# Side-chain chemistry at an antibody interface with a MazG domain

The target is the putative catalytic core domain-containing protein of the MazG NTP pyrophosphohydrolase type, from Micromonosporaceae: MTAHETLATAARRIAGQLDTRGNPNLKGLPETLCRALKVQEEAGELAQAVIGVLGQNPRKGVTHTWEDVIAEAIDVAMSALVFAETVLADDPTGLDDRLDYHLDRLRRRAAASGAPEIGLHTEGTNDRQWAA

The starting binder is an antibody Fv: VH: QVQLTESGPGLVAPSQSLSITCTVSGFSLTDYGVHWVRQPPGKGLEWLVVILHKGSTQYNSALKSRLSISKDNSKSQVFLKMNSLQTDDTAMYYCARNGSMDYWGQGTTLTVSS VL: DIELTQSPATLSVTPGDSVSLSCRASQSVEEFLHWYQQKSHESPRLLIKYVRILESGIPSRFSGSGSGTDFTLSINSVETEDFGMYFCQQAYGVPLTFGGGTKLEIK

In silico complex, binder last:
């Protein structure tokens, strides 16, 4: 059993819990979009934890630990996977296979360039399947 | 340890209906969908339908008017029904786990004959 | 519907030969293409997903390449257990479709 297999199952179960326990007035596309917005909300909490562990505000001092920072980073990742699962729930490919596909693509791009490829500023001469 | 097993009637007369069952183990139907695929004797593979983990379905439009899929998550069973059988529906019928169809059952033979 | 055309229909080879099997799609399927092996009287077996990712337990003599409309399954040094049918399958659009197959047989 691999870590990403467990993550896909966890994301699926969290999405299912949200489907049953969420606000019934936000079903469908509004709920899906809110799951994307949740990623940004978690990224904000990560930023708050980093500021807090450094004690950047002298009045407040150190308010967070590195354990808090790690937990918020993991929450960002999980919220993104929950959103991906929500979009893929009606897609025959499914999240597990898409994780395998995208991780293989990332590995191949890193090996080809000697550095991680960032999807920013790719040229029109890139592989038109991704760079367009 | 993932297994899928098809069971069905074997022989059916023309114009009758088919009901076949896929029983799964080693995974939950709340986590993975299931496809049905058939293969006429000596021929290629034809995708029929999928039921996804949340219960949504997608049908091969060429057969949609005759097909129905459902499941019982608690029994780990998926049910395929096909109406108005003709002799060219004679085939091996497989169920396979959703995604890249990484696990397949052994298949069940349907013969449509008078 | 997206049609997949496999060629050749039959490949006759001697064990030890290296071979390539072709799959052409009627429109781009990007990299949403899988390869299956089916031996006589058996269910299909997934070999390769997403053009080039080998399933667990598949020998490294199998490889895949391509994107868009043209795809290739390669077998380096065919072994006697490799004879059988090979099908490509696209997962880009519904209905999911399979190629007509290539039979790999002993010469």

Binder residues are labelled HC (heavy chain) or LC (light chain) and numbered sequentially along each chain; unlabelled residues belong to the target. The site spans helical residues R12, D19 and E85, the loop from A89 to T93, and a helical stretch from D96 to R108.

Every structure, and every gain, loss or tie, is a computational estimate rather than a measurement. Each mutant is built on the best design so far, the template, and compared with it.

## 1. HC T30S and LC E31R

HC T30 only grazes R12, while LC E31 lies against Y101, hydrogen-bonds to it and forms a salt bridge with R108. With both replacements, the binder is predicted to grip the target far worse, and neither is kept.

The mutant cannot be placed reliably on the target, so its contacts are unknown. Repulsion from R108 is plausible, but this pair cannot separate the two effects.

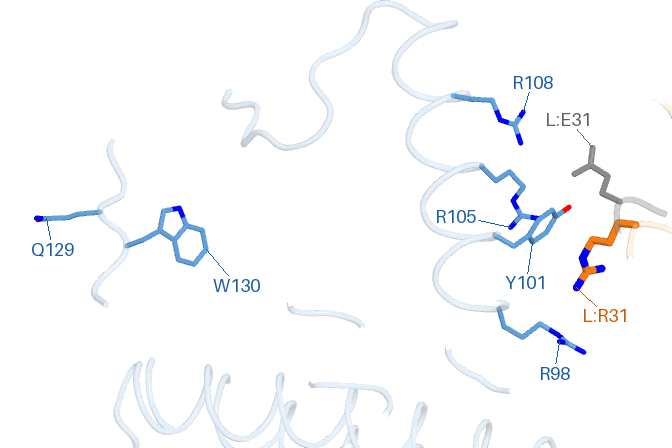
LC E31R is shown near Y101, R105 and R108, with the old side chain gray, the new one orange and target residues blue. These views use one predicted model apiece and draw its polar contacts as dashes; some don't hold up in repeat predictions, and the text doesn't count them.

## 2. HC D102G and LC E30K/R52H

Neither HC D102 nor LC E30 makes a lasting contact, while LC R52 rests against R108, positive beside positive. The prediction flags this mutant as probably tighter, and it becomes the template.

LC H52 still meets R108, LC I53 now reaches D100, and the other two positions remain out of contact. A mostly neutral histidine may relieve repulsion, though no replacement is tested alone.

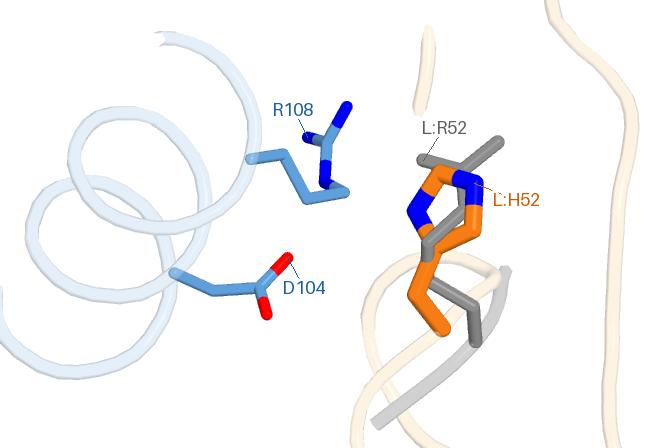
LC R52H is shown with D104 and R108.

## 3. HC Y32R/G99N and LC F32N

HC Y32 contacts and hydrogen-bonds to R12 and D96. HC G99 brushes P92, T93 and D97, and LC F32 lies against T93, R98 and Y101. Through these replacements, predicted affinity falls, so the template stands.

HC R32 pairs with D96 but brings positive charge near R12, and the HC D31 salt bridge to R13 disappears. HC N99 meets D97, while LC N32 hardly reaches T93. Losing two aromatic rings may outweigh the new ion pair.

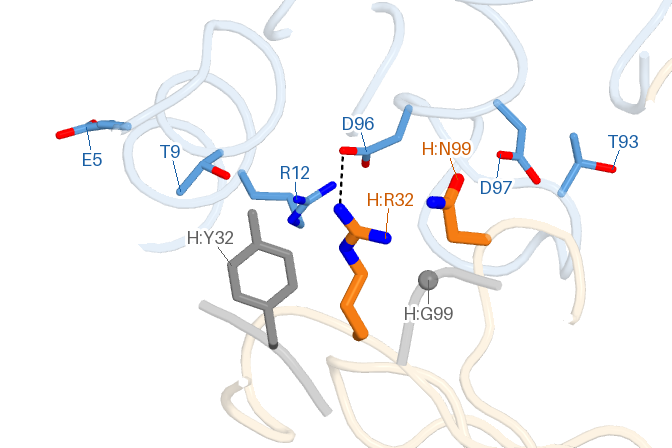
HC Y32R/G99N is shown with R12, T93, D96 and D97.

## 4. LC E31R

Here LC E31, which contacts Y101 and pairs with R108, changes alone. Once arginine is introduced, the binder is expected to be weaker, and the replacement is dropped.

LC R31 lies against Y101 and hydrogen-bonds to it, but faces R108 with a like charge. Attraction turned into repulsion probably explains this loss, and perhaps part of the larger one in mutant 1.

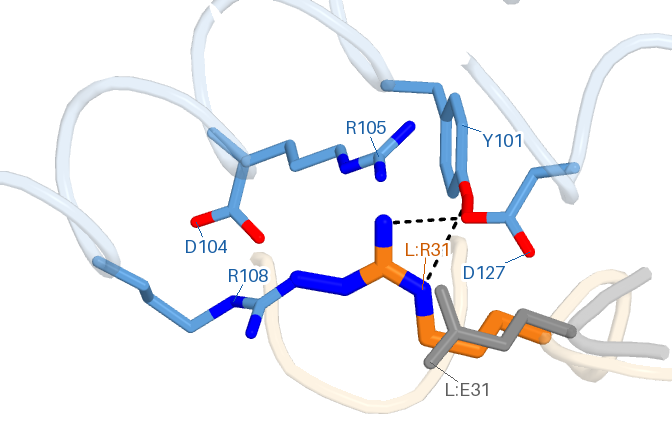
LC E31R is shown with Y101, D104, R105 and R108.

## 5. HC L52F

HC L52, in CDR-H2, sits against D90 and D91. With phenylalanine, the binder is predicted to grip better, and this mutant becomes the template.

The ring keeps both contacts and extends to P92. LC L96 also meets P92 and LC Y50 meets T93, although HC Q58 loses its P92 contact and HC N98 its hydrogen bond to the P92 backbone. Aromatic faces pack well against proline, so fuller coverage of the loop is the likely benefit.

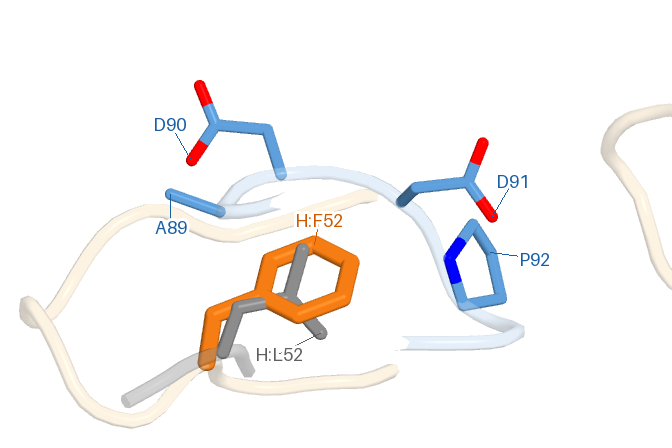
HC L52F is shown with A89, D90, D91 and P92.

## 6. LC F32Y

LC F32 touches T93, R98 and Y101. The model flags tyrosine as probably indistinguishable from the template, which is retained.

LC Y32 contacts R98 and hydrogen-bonds to it, but loses T93 and Y101. The polar gain may simply offset the lost packing.

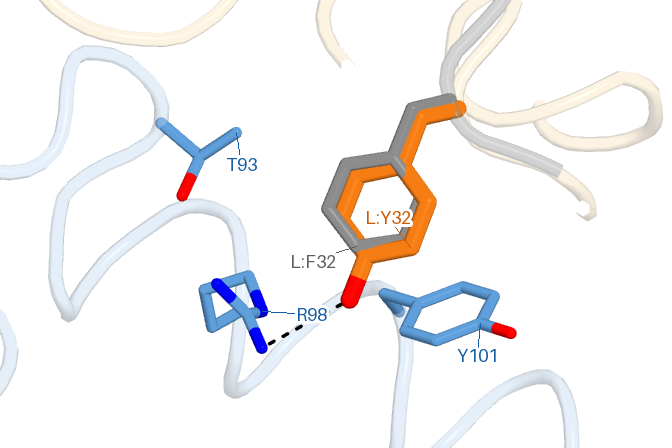
LC F32Y is shown with T93, R98 and Y101.

## 7. HC T57P and LC Y50L

HC T57 has no persistent contact, while LC Y50 rests on T93, D97 and Y101. Through this pair, computed affinity rises, and both replacements are carried forward.

LC L50 reaches the same residues, and HC P57 stays off the target. HC N98 gains a hydrogen bond to the D91 backbone as HC Q58 loses one to the D90 backbone. Proline might stiffen CDR-H2, or leucine might fit more easily, but the contacts do not settle the cause.

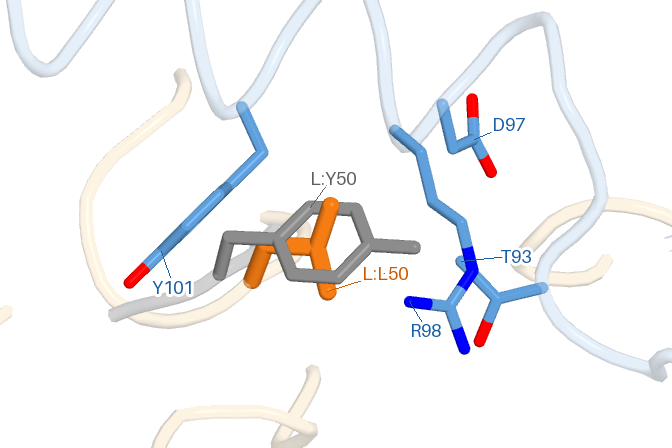
LC Y50L is shown with T93, D97, R98 and Y101.

## 8. LC Y92L

LC Y92, in CDR-L3, has no regular partner on the target. Once leucine is introduced, the binder is predicted to be neither tighter nor weaker, so the template stays.

LC L92 is also out of contact, which probably explains the tie. Elsewhere, HC Q58 regains its backbone bond and HC N98 loses its own, an exchange that recurs in later mutants.

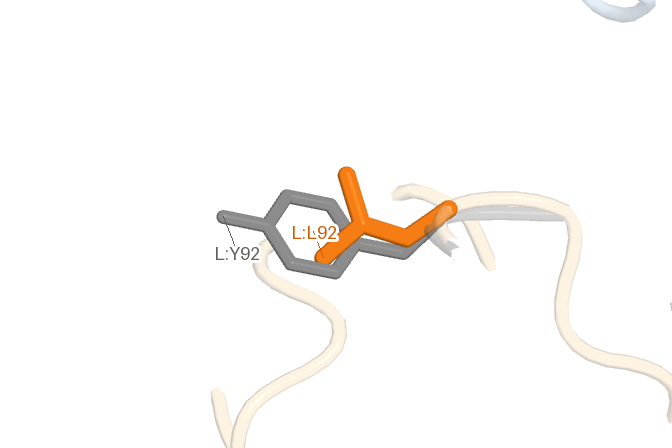
LC Y92L is shown with no target residue close enough to draw.

## 9. HC G99E

HC G99, in CDR-H3, makes a backbone-to-backbone hydrogen bond with P92. With glutamate, the modelled grip is about the same, and glycine is kept.

HC E99 gives up that bond, pairs with R12 and hydrogen-bonds to the backbone from G94 to D97. It also sits near the acidic D96 and D97, where repulsion and the cost of burying a charge may cancel the gains.

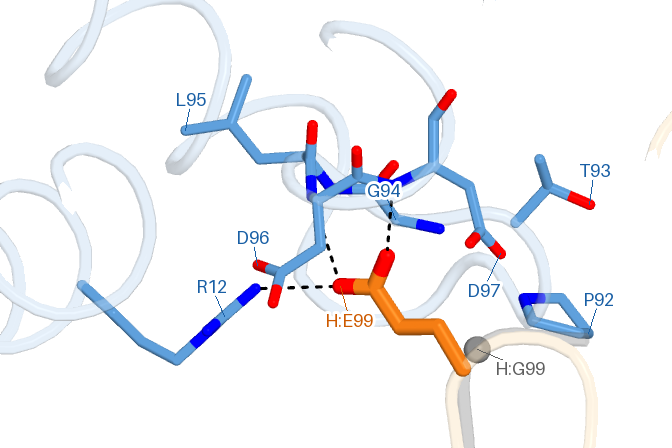
HC G99E is shown with R12 and the stretch from P92 to D97.

## 10. HC F52V/K54R/G99V

HC F52 covers D90, D91 and P92, HC K54 pairs with D19, and HC G99 bonds to the P92 backbone. The prediction flags this mutant as probably looser, and it is set aside.

HC R54 pairs with both D19 and D90 and meets A89, but HC V52 only skims the loop. HC V99 contacts D96 and loses the P92 bond, while HC Y32 lets go of D96. Reduced packing may dominate, though the blame cannot be divided.

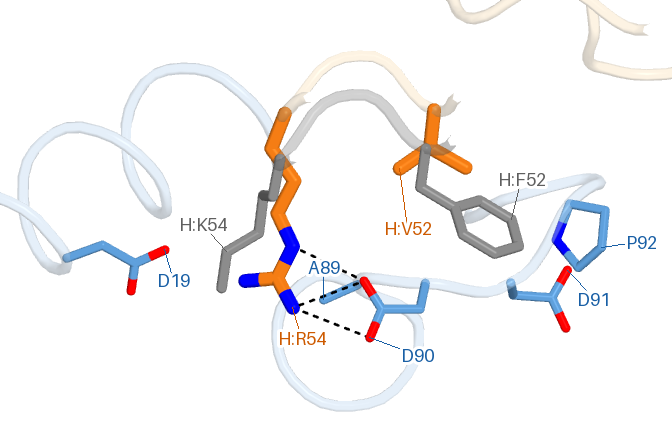
HC F52V/K54R is shown with D19 and the loop from A89 to P92.

## 11. LC K49V/L50F/I53Y

The framework residue LC K49 forms salt bridges with D97 and D100. LC L50 touches T93, D97 and Y101, and LC I53 touches D100 and D104. Through these replacements, predicted affinity falls sharply, and none is kept.

LC V49 makes no lasting contact, LC F50 loses T93 and LC Y53 loses D104. Hydrogen bonds from HC N98, HC G99 and LC E31 also vanish. Leaving the aspartates without their lysine is a likely cause, although the bulkier rings may contribute.

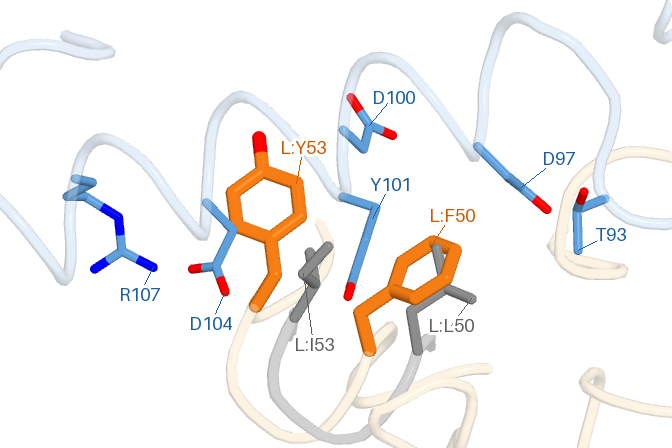
LC L50F/I53Y is shown with T93, D97, D100, Y101 and D104.

## 12. HC H53V/S56Y

HC H53 lies against R12 and A89 and hydrogen-bonds to E85, while HC S56 hydrogen-bonds to D90. Once both are replaced, the binder is expected to be weaker, and the template holds.

HC V53 scarcely reaches R12, HC Y56 touches D90 without bonding, and HC Y32 loses D96. These acidic partners seem to favor well-placed hydrogen-bond donors, though neither replacement is isolated.

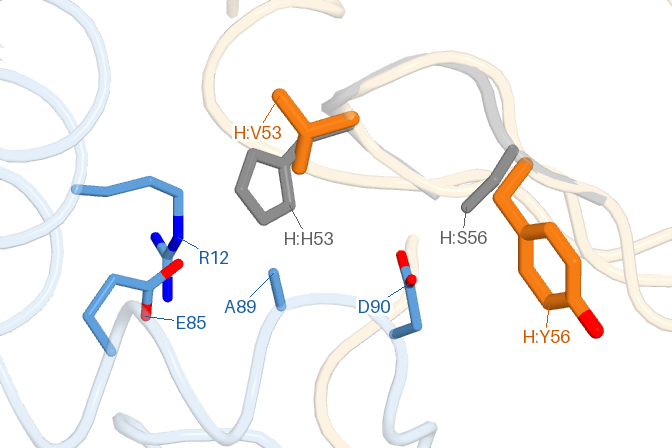
HC H53V/S56Y is shown with R12, E85, A89 and D90.

## 13. HC Y32I

HC Y32 rests against D96 and hydrogen-bonds to it. With isoleucine, the binder is predicted to grip worse, so tyrosine stays.

HC I32 makes no sustained contact, and the HC G99 bond to P92 is lost too. Tyrosine probably suits this spot by offering both reach and an uncharged donor, a combination that isoleucine and the earlier arginine lack.

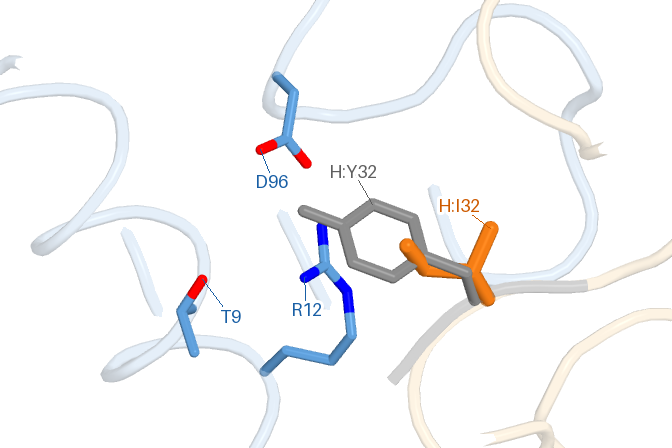
HC Y32I is shown with T9, R12 and D96.

## 14. HC F52A

HC F52 spans D90, D91 and P92. The model flags alanine as probably looser, and the template is unchanged.

HC A52 only grazes A89 and D90, and HC K54 loses its salt bridge to D19. Together with the leucine and valine results, this suggests that the loop rewards a large, flat side chain.

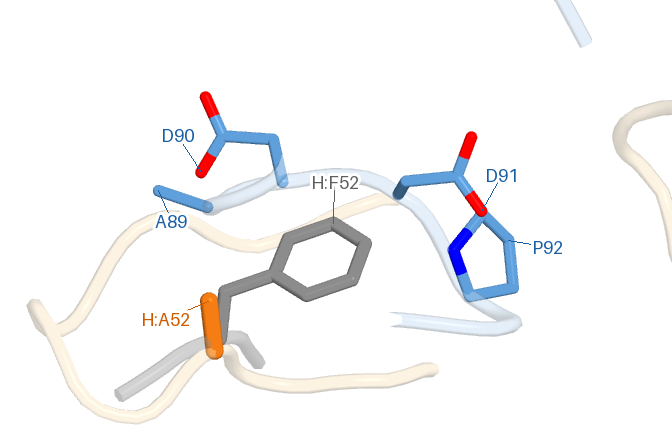
HC F52A is shown with A89, D90, D91 and P92.

## What the predictions favor

The best design is mutant 7, carrying HC L52F/T57P/D102G and LC E30K/Y50L/R52H. It is predicted to bind far better than the start, with moderate confidence in the modelled interface.

Its sequence is: VH: QVQLTESGPGLVAPSQSLSITCTVSGFSLTDYGVHWVRQPPGKGLEWLVVIFHKGSPQYNSALKSRLSISKDNSKSQVFLKMNSLQTDDTAMYYCARNGSMGYWGQGTTLTVSS VL: DIELTQSPATLSVTPGDSVSLSCRASQSVKEFLHWYQQKSHESPRLLIKLVHILESGIPSRFSGSGSGTDFTLSINSVETEDFGMYFCQQAYGVPLTFGGGTKLEIK

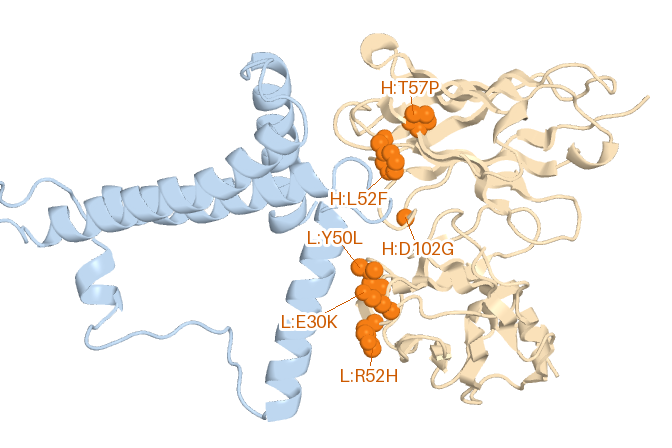
The final complex is shown with the target pale blue, the binder pale orange and side chains that differ from the start as orange spheres.

On the heavy chain, the predictions favor an aromatic ring at HC 52 over the D90 to P92 loop and tyrosine at HC 32 against D96. They also support keeping the donors HC H53 and HC S56 for E85 and D90, though these are only tested together. Glycine suffices at HC 99, where glutamate adds contacts without predicted gain.

On the light chain, the favored pattern is lysine at LC 49 for D97 and D100, with leucine at LC 50, histidine at LC 52 and isoleucine at LC 53, all inferred from combined replacements. Glutamate is preferred to arginine at LC 31, and phenylalanine or tyrosine serves at LC 32.

The models argue against positive charge beside R108, small side chains over the loop, and nonpolar replacements for the partners of the target's acidic residues.